Mutating a minibinder against the tRNA-binding arm of a valyl-tRNA synthetase

The target is a Pandoraea protein containing a valyl-tRNA synthetase tRNA-binding arm domain. The site is mostly helical, with a short loop, and mixes hydrophobic, polar and charged residues.

Target sequence, possibly one domain of the protein: MSLFLADEKPFVAVGAGRQQALEADVQRLKEVVASVQRKFDAGSDAVTAELLAARQRELINAQDELAKILEERSRAFA

Starting binder, 81 residues: MSKKMRKAKKAYKKAKKAADKLSKKIGKKSKKVRNFKRGLKIIEELIKKKEKKGASPAVWKNLFTWAESILKRIKKAIKKA

A model of the two together, with the target as the first chain:
Amino acid sequence: MSLFLADEKPFVAVGAGRQQALEADVQRLKEVVASVQRKFDAGSDAVTAELLAARQRELINAQDELAKILEERSRAFA
Amino acid sequence: MSKKMRKAKKAYKKAKKAADKLSKKIGKKSKKVRNFKRGLKIIEELIKKKEKKGASPAVWKNLFTWAESILKRIKKAIKKA
Repeated sequence: MSLFLADEKPFVAVGAGRQQALEADVQRLKEVVASVQRKFDAGSDAVTAELLAARQRELINAQDELAKILEERSRAFA
Repeated sequence: MSKKMRKAKKAYKKAKKAADKLSKKIGKKSKKVRNFKRGLKIIEELIKKKEKKGASPAVWKNLFTWAESILKRIKKAIKKA
């Protein structure tokens, strides 16, 4: 139980840090989905429509969370 | 009511119809048919959730692209059957 862990938490990054983390997640998931999508489109039996859809769901949920954060920040400015 | 939402729903409906056609051709217990339908079920659930809650244009574009990709694979499978 060190004070180090508590006092340097990027509280300021609650909005901005979460946004940056989500942007990184979205980018990573786009790359994963693109790879799985190429294999699916090529007809690979190892990549099922269910597997592709599961990866796409992860990407969509991350995109939706990012959009919500951006909307909240826009509304706060107004 | 957005254009992108309607495109995604239309593409899903086309893919669903194609999966049903494949099912009649090679049997509904076929592993291929069941895998396609499981993927389409996930897309359907996401479309319903995002229609209710709203979603960004990027989300609707992704849903459209995915439904069309599955449709293309199903059409290939129908052709080979």

All structures and mutation effects here come from computer predictions, not measurements. Every mutation is in the binder, and each mutant is built from and compared with the best design so far.

Mutant 1. Lys17, on binder helix 1, makes no lasting target contact. State whether Lys17Arg is predicted to be favourable or unfavourable for binding.

Result: Neither; it looks neutral and is not kept. Arginine preserves the charge and likewise stays clear of the target.

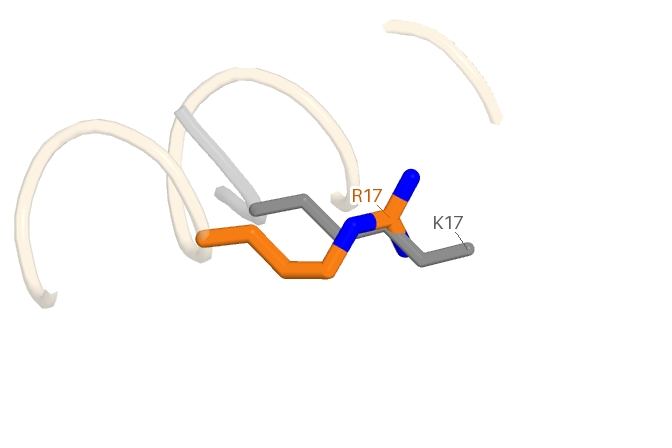
Lys17Arg, with the old side chain gray and the new one orange; target residues, blue in other close-ups, are too distant to draw. Here and below, any dashes link polar atoms that lie close in one sampled model; the description keeps to bonds found in a majority of the models.

Mutant 2. Ile70, on binder helix 3, rests against target Phe40 and Ala49. Is Ile70Leu likely to reinforce the interaction?

Result: Yes, it is predicted to, and it is kept. Leucine retains only the Phe40 contact, and helix 2 loses some packing, so the contacts do not explain the gain.

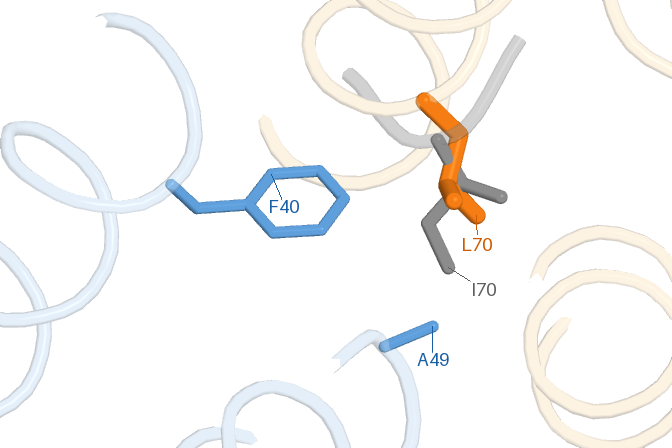
Ile70Leu with target Phe40 and Ala49.

Mutant 3. Binder Leu46, on helix 2, grazes target Arg57, while Trp66, on helix 3, covers target Leu52, Ala53, Gln56 and Ile60. Would Leu46Tyr with Trp66Ser make the binder bind any differently?

Result: Yes, far more weakly in the prediction, so both are dropped. No reliable bound arrangement emerges. Small, polar serine probably leaves a hydrophobic patch uncovered, though tyrosine may also contribute.

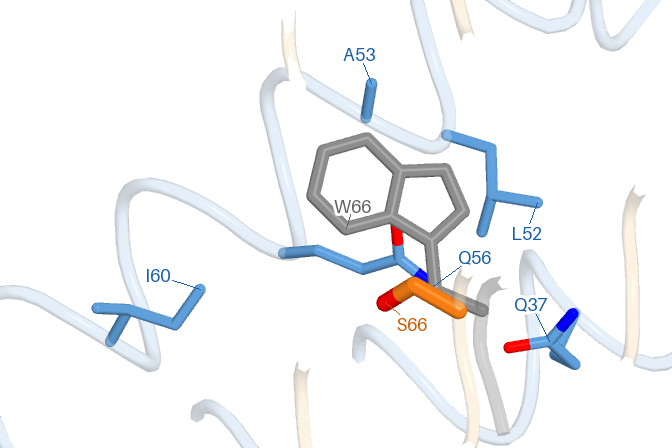
Trp66Ser with target Leu52, Ala53, Gln56 and Ile60.

Mutant 4. On binder helix 2, Ile42 touches target Ala53 and Lys50 pairs with target Asp64. On helix 3, Val59 meets target Ile60 and Gln63, beside the patch under Trp66. State whether Ile42Glu, Lys50Phe, Val59Thr and Trp66Ile together are favourable or unfavourable for predicted binding.

Result: Strongly unfavourable; none is kept. Glu42 forms a salt bridge with target Arg57 but approaches the like-charged target Glu50. Phe50 trades a salt bridge for packing on target Ile60 and Asp64. Thr59 keeps only target Ile60, which Ile66 cannot reach. Repulsion and the lost ion pair are plausible causes.

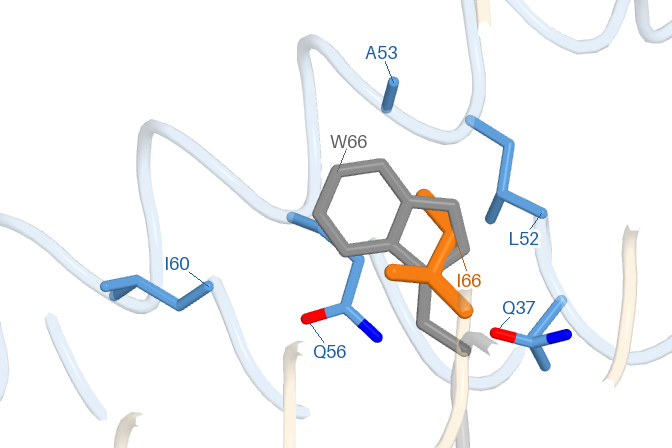
Trp66Ile with target Leu52, Ala53, Gln56 and Ile60.

Mutant 5. Ser69, on binder helix 3, hydrogen-bonds to target Gln37 and Asp41 and touches Phe40. Is Ser69Arg likely to reinforce the interaction?

Result: No, predicted binding is left about as it is, and serine stays. Arginine lies against target Gln37 and forms a salt bridge with Asp41, apparently an even exchange for the hydrogen bonds.

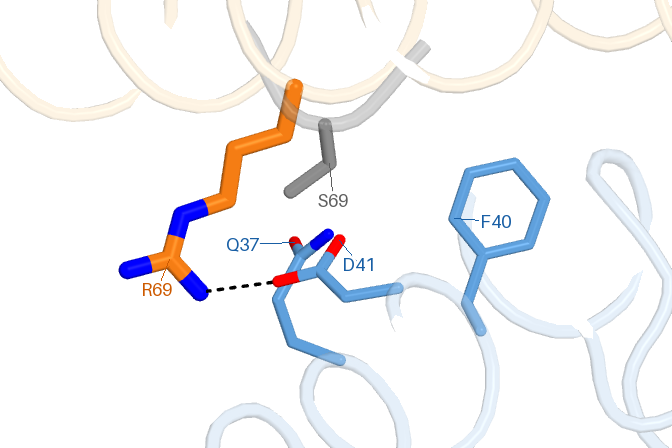
Ser69Arg with target Gln37, Phe40 and Asp41.

Mutant 6. Along binder helix 3, Asn62 touches target Ile60 and hydrogen-bonds to Gln63, Lys76 bonds to the target's Asp41 backbone, and Trp66 and Ser69 sit as before. Would Asn62Gln, Trp66Leu, Ser69Arg and Lys76Arg together change binding?

Result: Yes, it is predicted to be far stronger, and all four are kept. The longer Gln62 adds a hydrogen bond to target Gln56, and Leu66 covers target Leu52, Ala53 and Gln56. Arg69 pairs with target Asp41, and Arg76 preserves the backbone bond. Helix 2 gains packing too, perhaps because a smaller residue at 66 lets it settle closer. No single mutation can be credited, and Ser69Arg alone looks neutral.

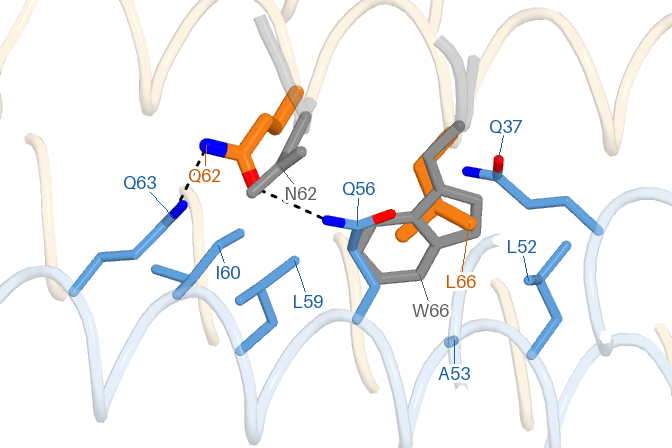
Trp66Leu and Asn62Gln with target Leu52, Ala53, Gln56, Ile60 and Gln63.

Mutant 7. Binder Leu46 now leans on target Arg57. State whether Leu46Glu is expected to be favourable or unfavourable for binding.

Result: Neither; it looks neutral, and leucine stays. Glutamate also lies against target Arg57, but the new salt bridge to that residue comes from binder Glu45. Ion pairs exposed to water often add little, which may apply here.

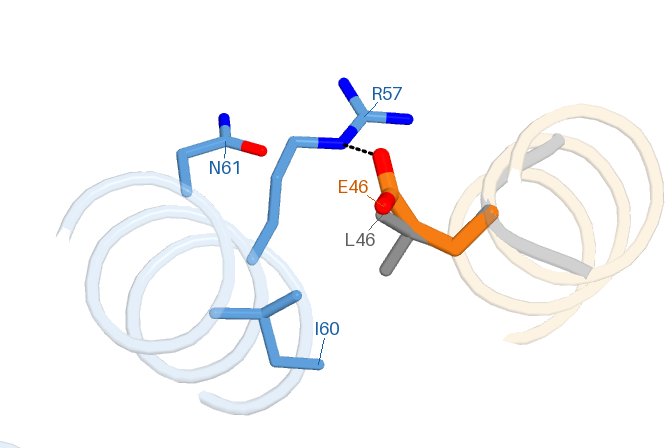
Leu46Glu with target Arg57, Ile60 and Asn61.

Mutant 8. Binder Ile42 touches target Ala53, Ala54 and Arg57, and Leu66 covers the neighbouring patch. Binder Leu70 meets target Phe40 and Ala49, while Arg73, on helix 3, lies against target Phe40 and Gly43 and bonds to the Phe40 backbone. Are Ile42Ser, Leu66Ala, Leu70Val and Arg73Ser likely to reinforce the interaction?

Result: No, they are predicted to undermine it severely and are discarded. The binder cannot be placed with confidence. Shortening four interface side chains at once probably removes too much packing.

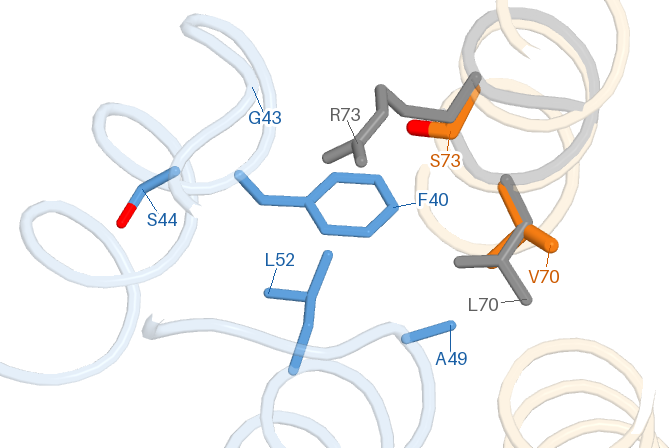
Arg73Ser and Leu70Val, laid onto the earlier design's pose, with target Phe40, Gly43 and Ala49.

Mutant 9. On binder helix 3, Thr65 has no steady partner, while Leu70 touches target Phe40 and Ala49. Would Thr65Asp with Leu70Ile alter binding?

Result: Yes, modelled binding is stronger, and both are kept. Ile70 has the same partners and Asp65 has none, so the contacts offer no explanation. Since leucine is preferred in mutant 2, either aspartate helps indirectly or the preference at 70 depends on its surroundings.

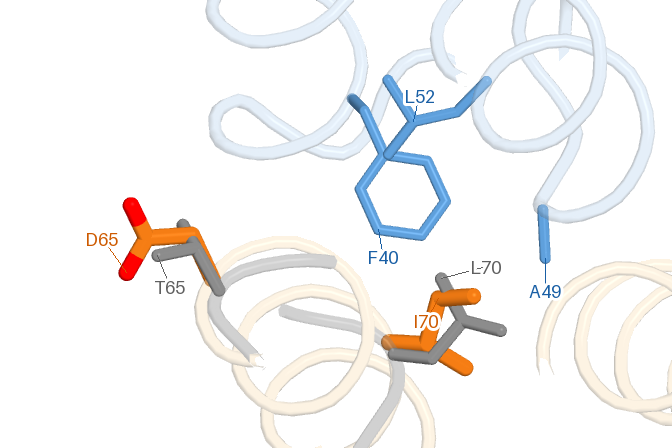
Leu70Ile and Thr65Asp with target Phe40, Ala49 and Leu52.

Mutant 10. Phe36, on binder helix 2, only brushes target Ala49. State whether Phe36Leu is favourable or unfavourable for predicted binding.

Result: Strongly unfavourable, so phenylalanine stays. Leucine touches target Phe40. Helix 2 gains contacts with target Glu50 and Ala53 but loses others with Thr48, Ala54 and Arg57, suggesting that the phenyl ring helps position this helix.

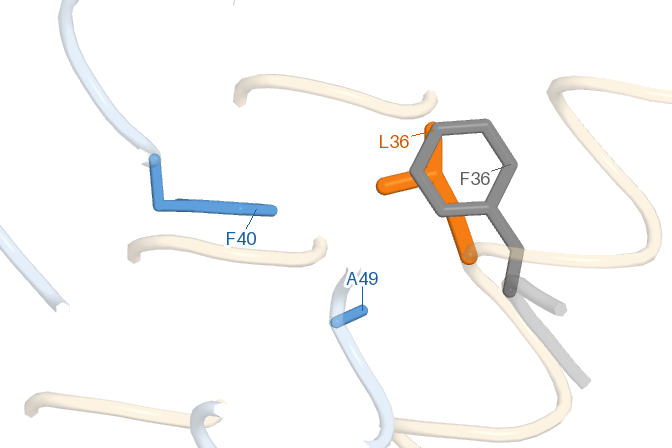
Phe36Leu with target Phe40 and Ala49.

Mutant 11. Binder Asn35, next to Phe36, rests on Thr48 in the target's loop. Is Asn35Val with Phe36Tyr likely to reinforce the interaction?

Result: No, the pair is predicted to undermine it greatly and is dropped. Val35 meets target Ala46 and Val47, and Tyr36 meets target Ala46 and Ala49. Meanwhile helix 3 loses contacts with target Gln37, Phe40 and Gln63, so the new fit at the loop may disturb the fit elsewhere.

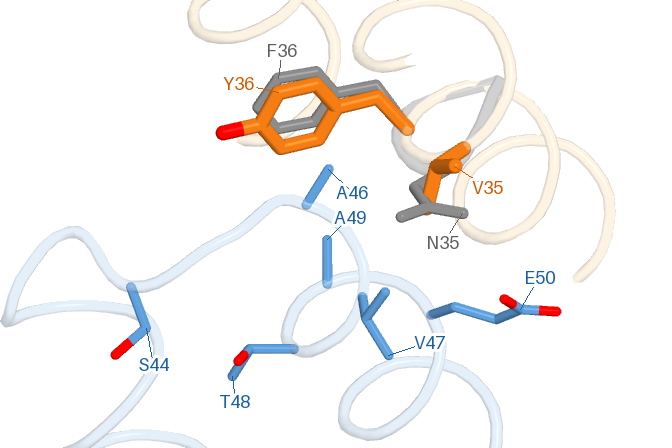
Asn35Val and Phe36Tyr with target Ala46, Val47, Thr48 and Ala49.

Mutant 12. Binder Arg76 hydrogen-bonds to the backbone of target Asp41. Would Arg76Asn make the binder bind any differently?

Result: No, essentially no differently in the prediction, and arginine stays. The shorter asparagine makes no lasting contact, so this peripheral bond seems dispensable.

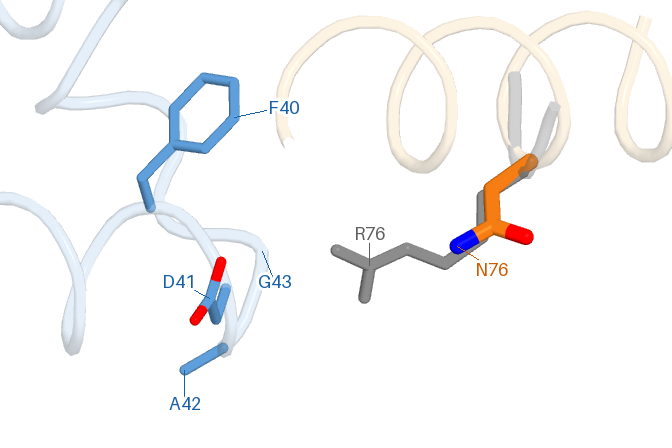
Arg76Asn with target Phe40, Asp41, Ala42 and Gly43.

Mutant 13. Gly39, on binder helix 2, lightly touches target Ala49, Glu50 and Ala53. State whether Gly39Lys is predicted to be favourable or unfavourable for binding.

Result: Strongly unfavourable; glycine stays. No dependable complex is predicted. Although lysine could in principle pair with target Glu50, the helices probably approach too closely to admit it.

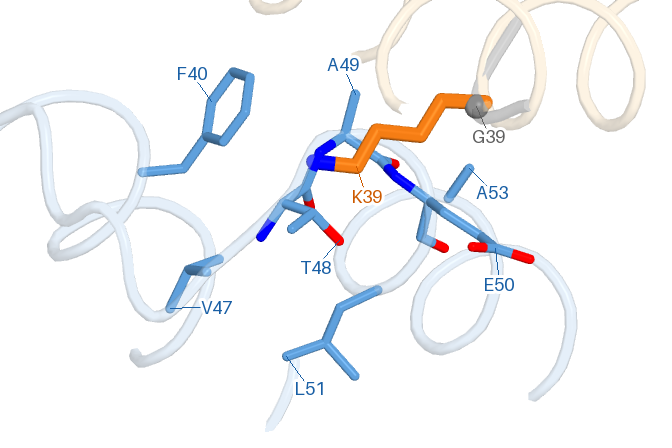
Gly39Lys, laid onto the earlier design's pose, with target Ala49, Glu50 and Ala53.

Mutant 14. Binder Leu46 touches target Arg57, Leu63 on helix 3 touches target Ile60, and Leu66 covers target Leu52, Ala53 and Gln56. Binder Arg69 pairs with target Asp41. Are Leu46Tyr, Leu63Ile, Leu66Ile and Arg69Glu likely to reinforce the interaction?

Result: No, predicted binding falls sharply, with no trustworthy placement, and none is kept. Glutamate may repel target Asp41, and the reshaped hydrophobic side chains may fit poorly, but these effects cannot be separated.

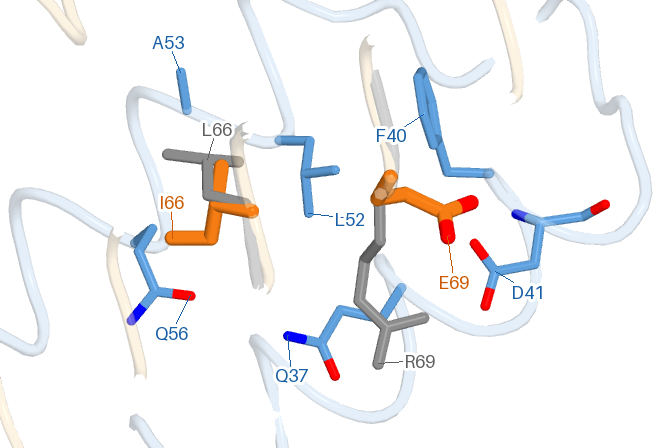
Leu66Ile and Arg69Glu, laid onto the earlier design's pose, with target Asp41, Leu52, Ala53 and Gln56.

Mutant 15. Binder Phe36 and Gly39 skim target Ala49, Leu63 meets target Ile60, and Arg76 bonds to target Asp41. Would Phe36Trp, Gly39Tyr, Leu63Trp and Arg76Asn together change binding?

Result: Yes, it is computed to be weaker, and the set is dropped. The binder shifts, with Trp36 on target Phe40 and Tyr39 on target Leu52 and Ala53. Trp63 keeps target Ile60 and hydrogen-bonds to Asp64, while Asn76 has no partner. The added bulk probably forces a less suitable alignment.

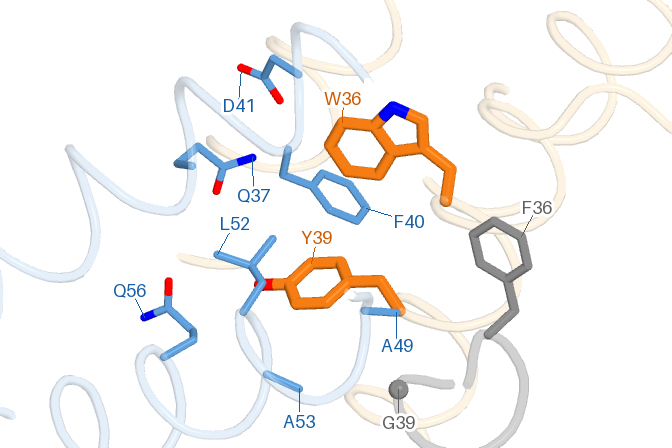
Gly39Tyr and Phe36Trp with target Phe40, Ala49, Leu52 and Ala53.

Mutant 16. Binder Asn35 still rests on target Thr48. State whether Asn35Ala is favourable or unfavourable for predicted binding.

Result: Neither; it looks neutral and is not kept. Alanine also touches target Thr48, suggesting that the amide is unnecessary.

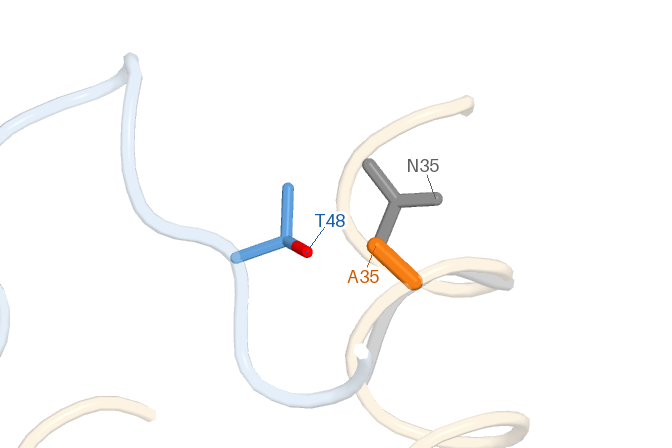
Asn35Ala with target Thr48.

The best design overall is mutant 9, with a confidently modelled interface and far better predicted binding than the start. It carries Asn62Gln, Thr65Asp, Trp66Leu, Ser69Arg and Lys76Arg, with position 70 back to isoleucine.

Final sequence: MSKKMRKAKKAYKKAKKAADKLSKKIGKKSKKVRNFKRGLKIIEELIKKKEKKGASPAVWKQLFDLAERILKRIKRAIKKA

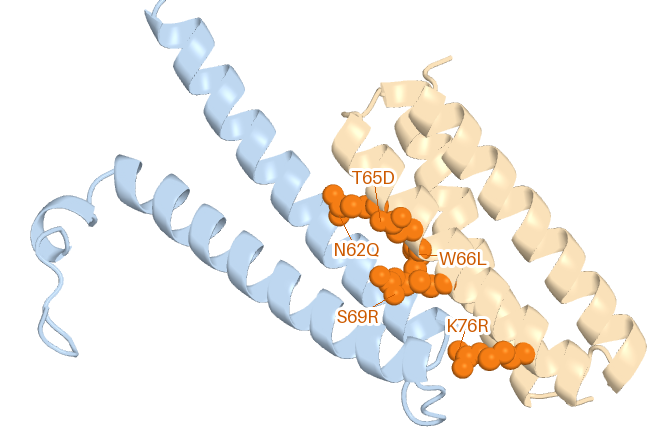
The final complex, with the target pale blue, the binder pale orange and side chains that differ from the start as orange spheres.

The predictions favour a hydrophobic face across binder helices 2 and 3: Ile42 and Leu66 around target Ala53, Val59 and Leu63 on target Ile60, and isoleucine or leucine at 70 on target Phe40. Long polar side chains border it, with Gln62 bonding to target Gln56 and Gln63, Lys50 and Arg69 pairing with target Asp64 and Asp41, and Arg73 reaching the target's Phe40 backbone. Most of this evidence comes from combined mutations.

Single mutations support keeping binder Phe36 and Gly39 despite their light contacts, and show some latitude at 35, 46, 69 and 76. The predictions disfavour bulk at 39 and wholesale shrinking of the interface side chains, and, less certainly, acidic residues facing target Asp41 or Glu50.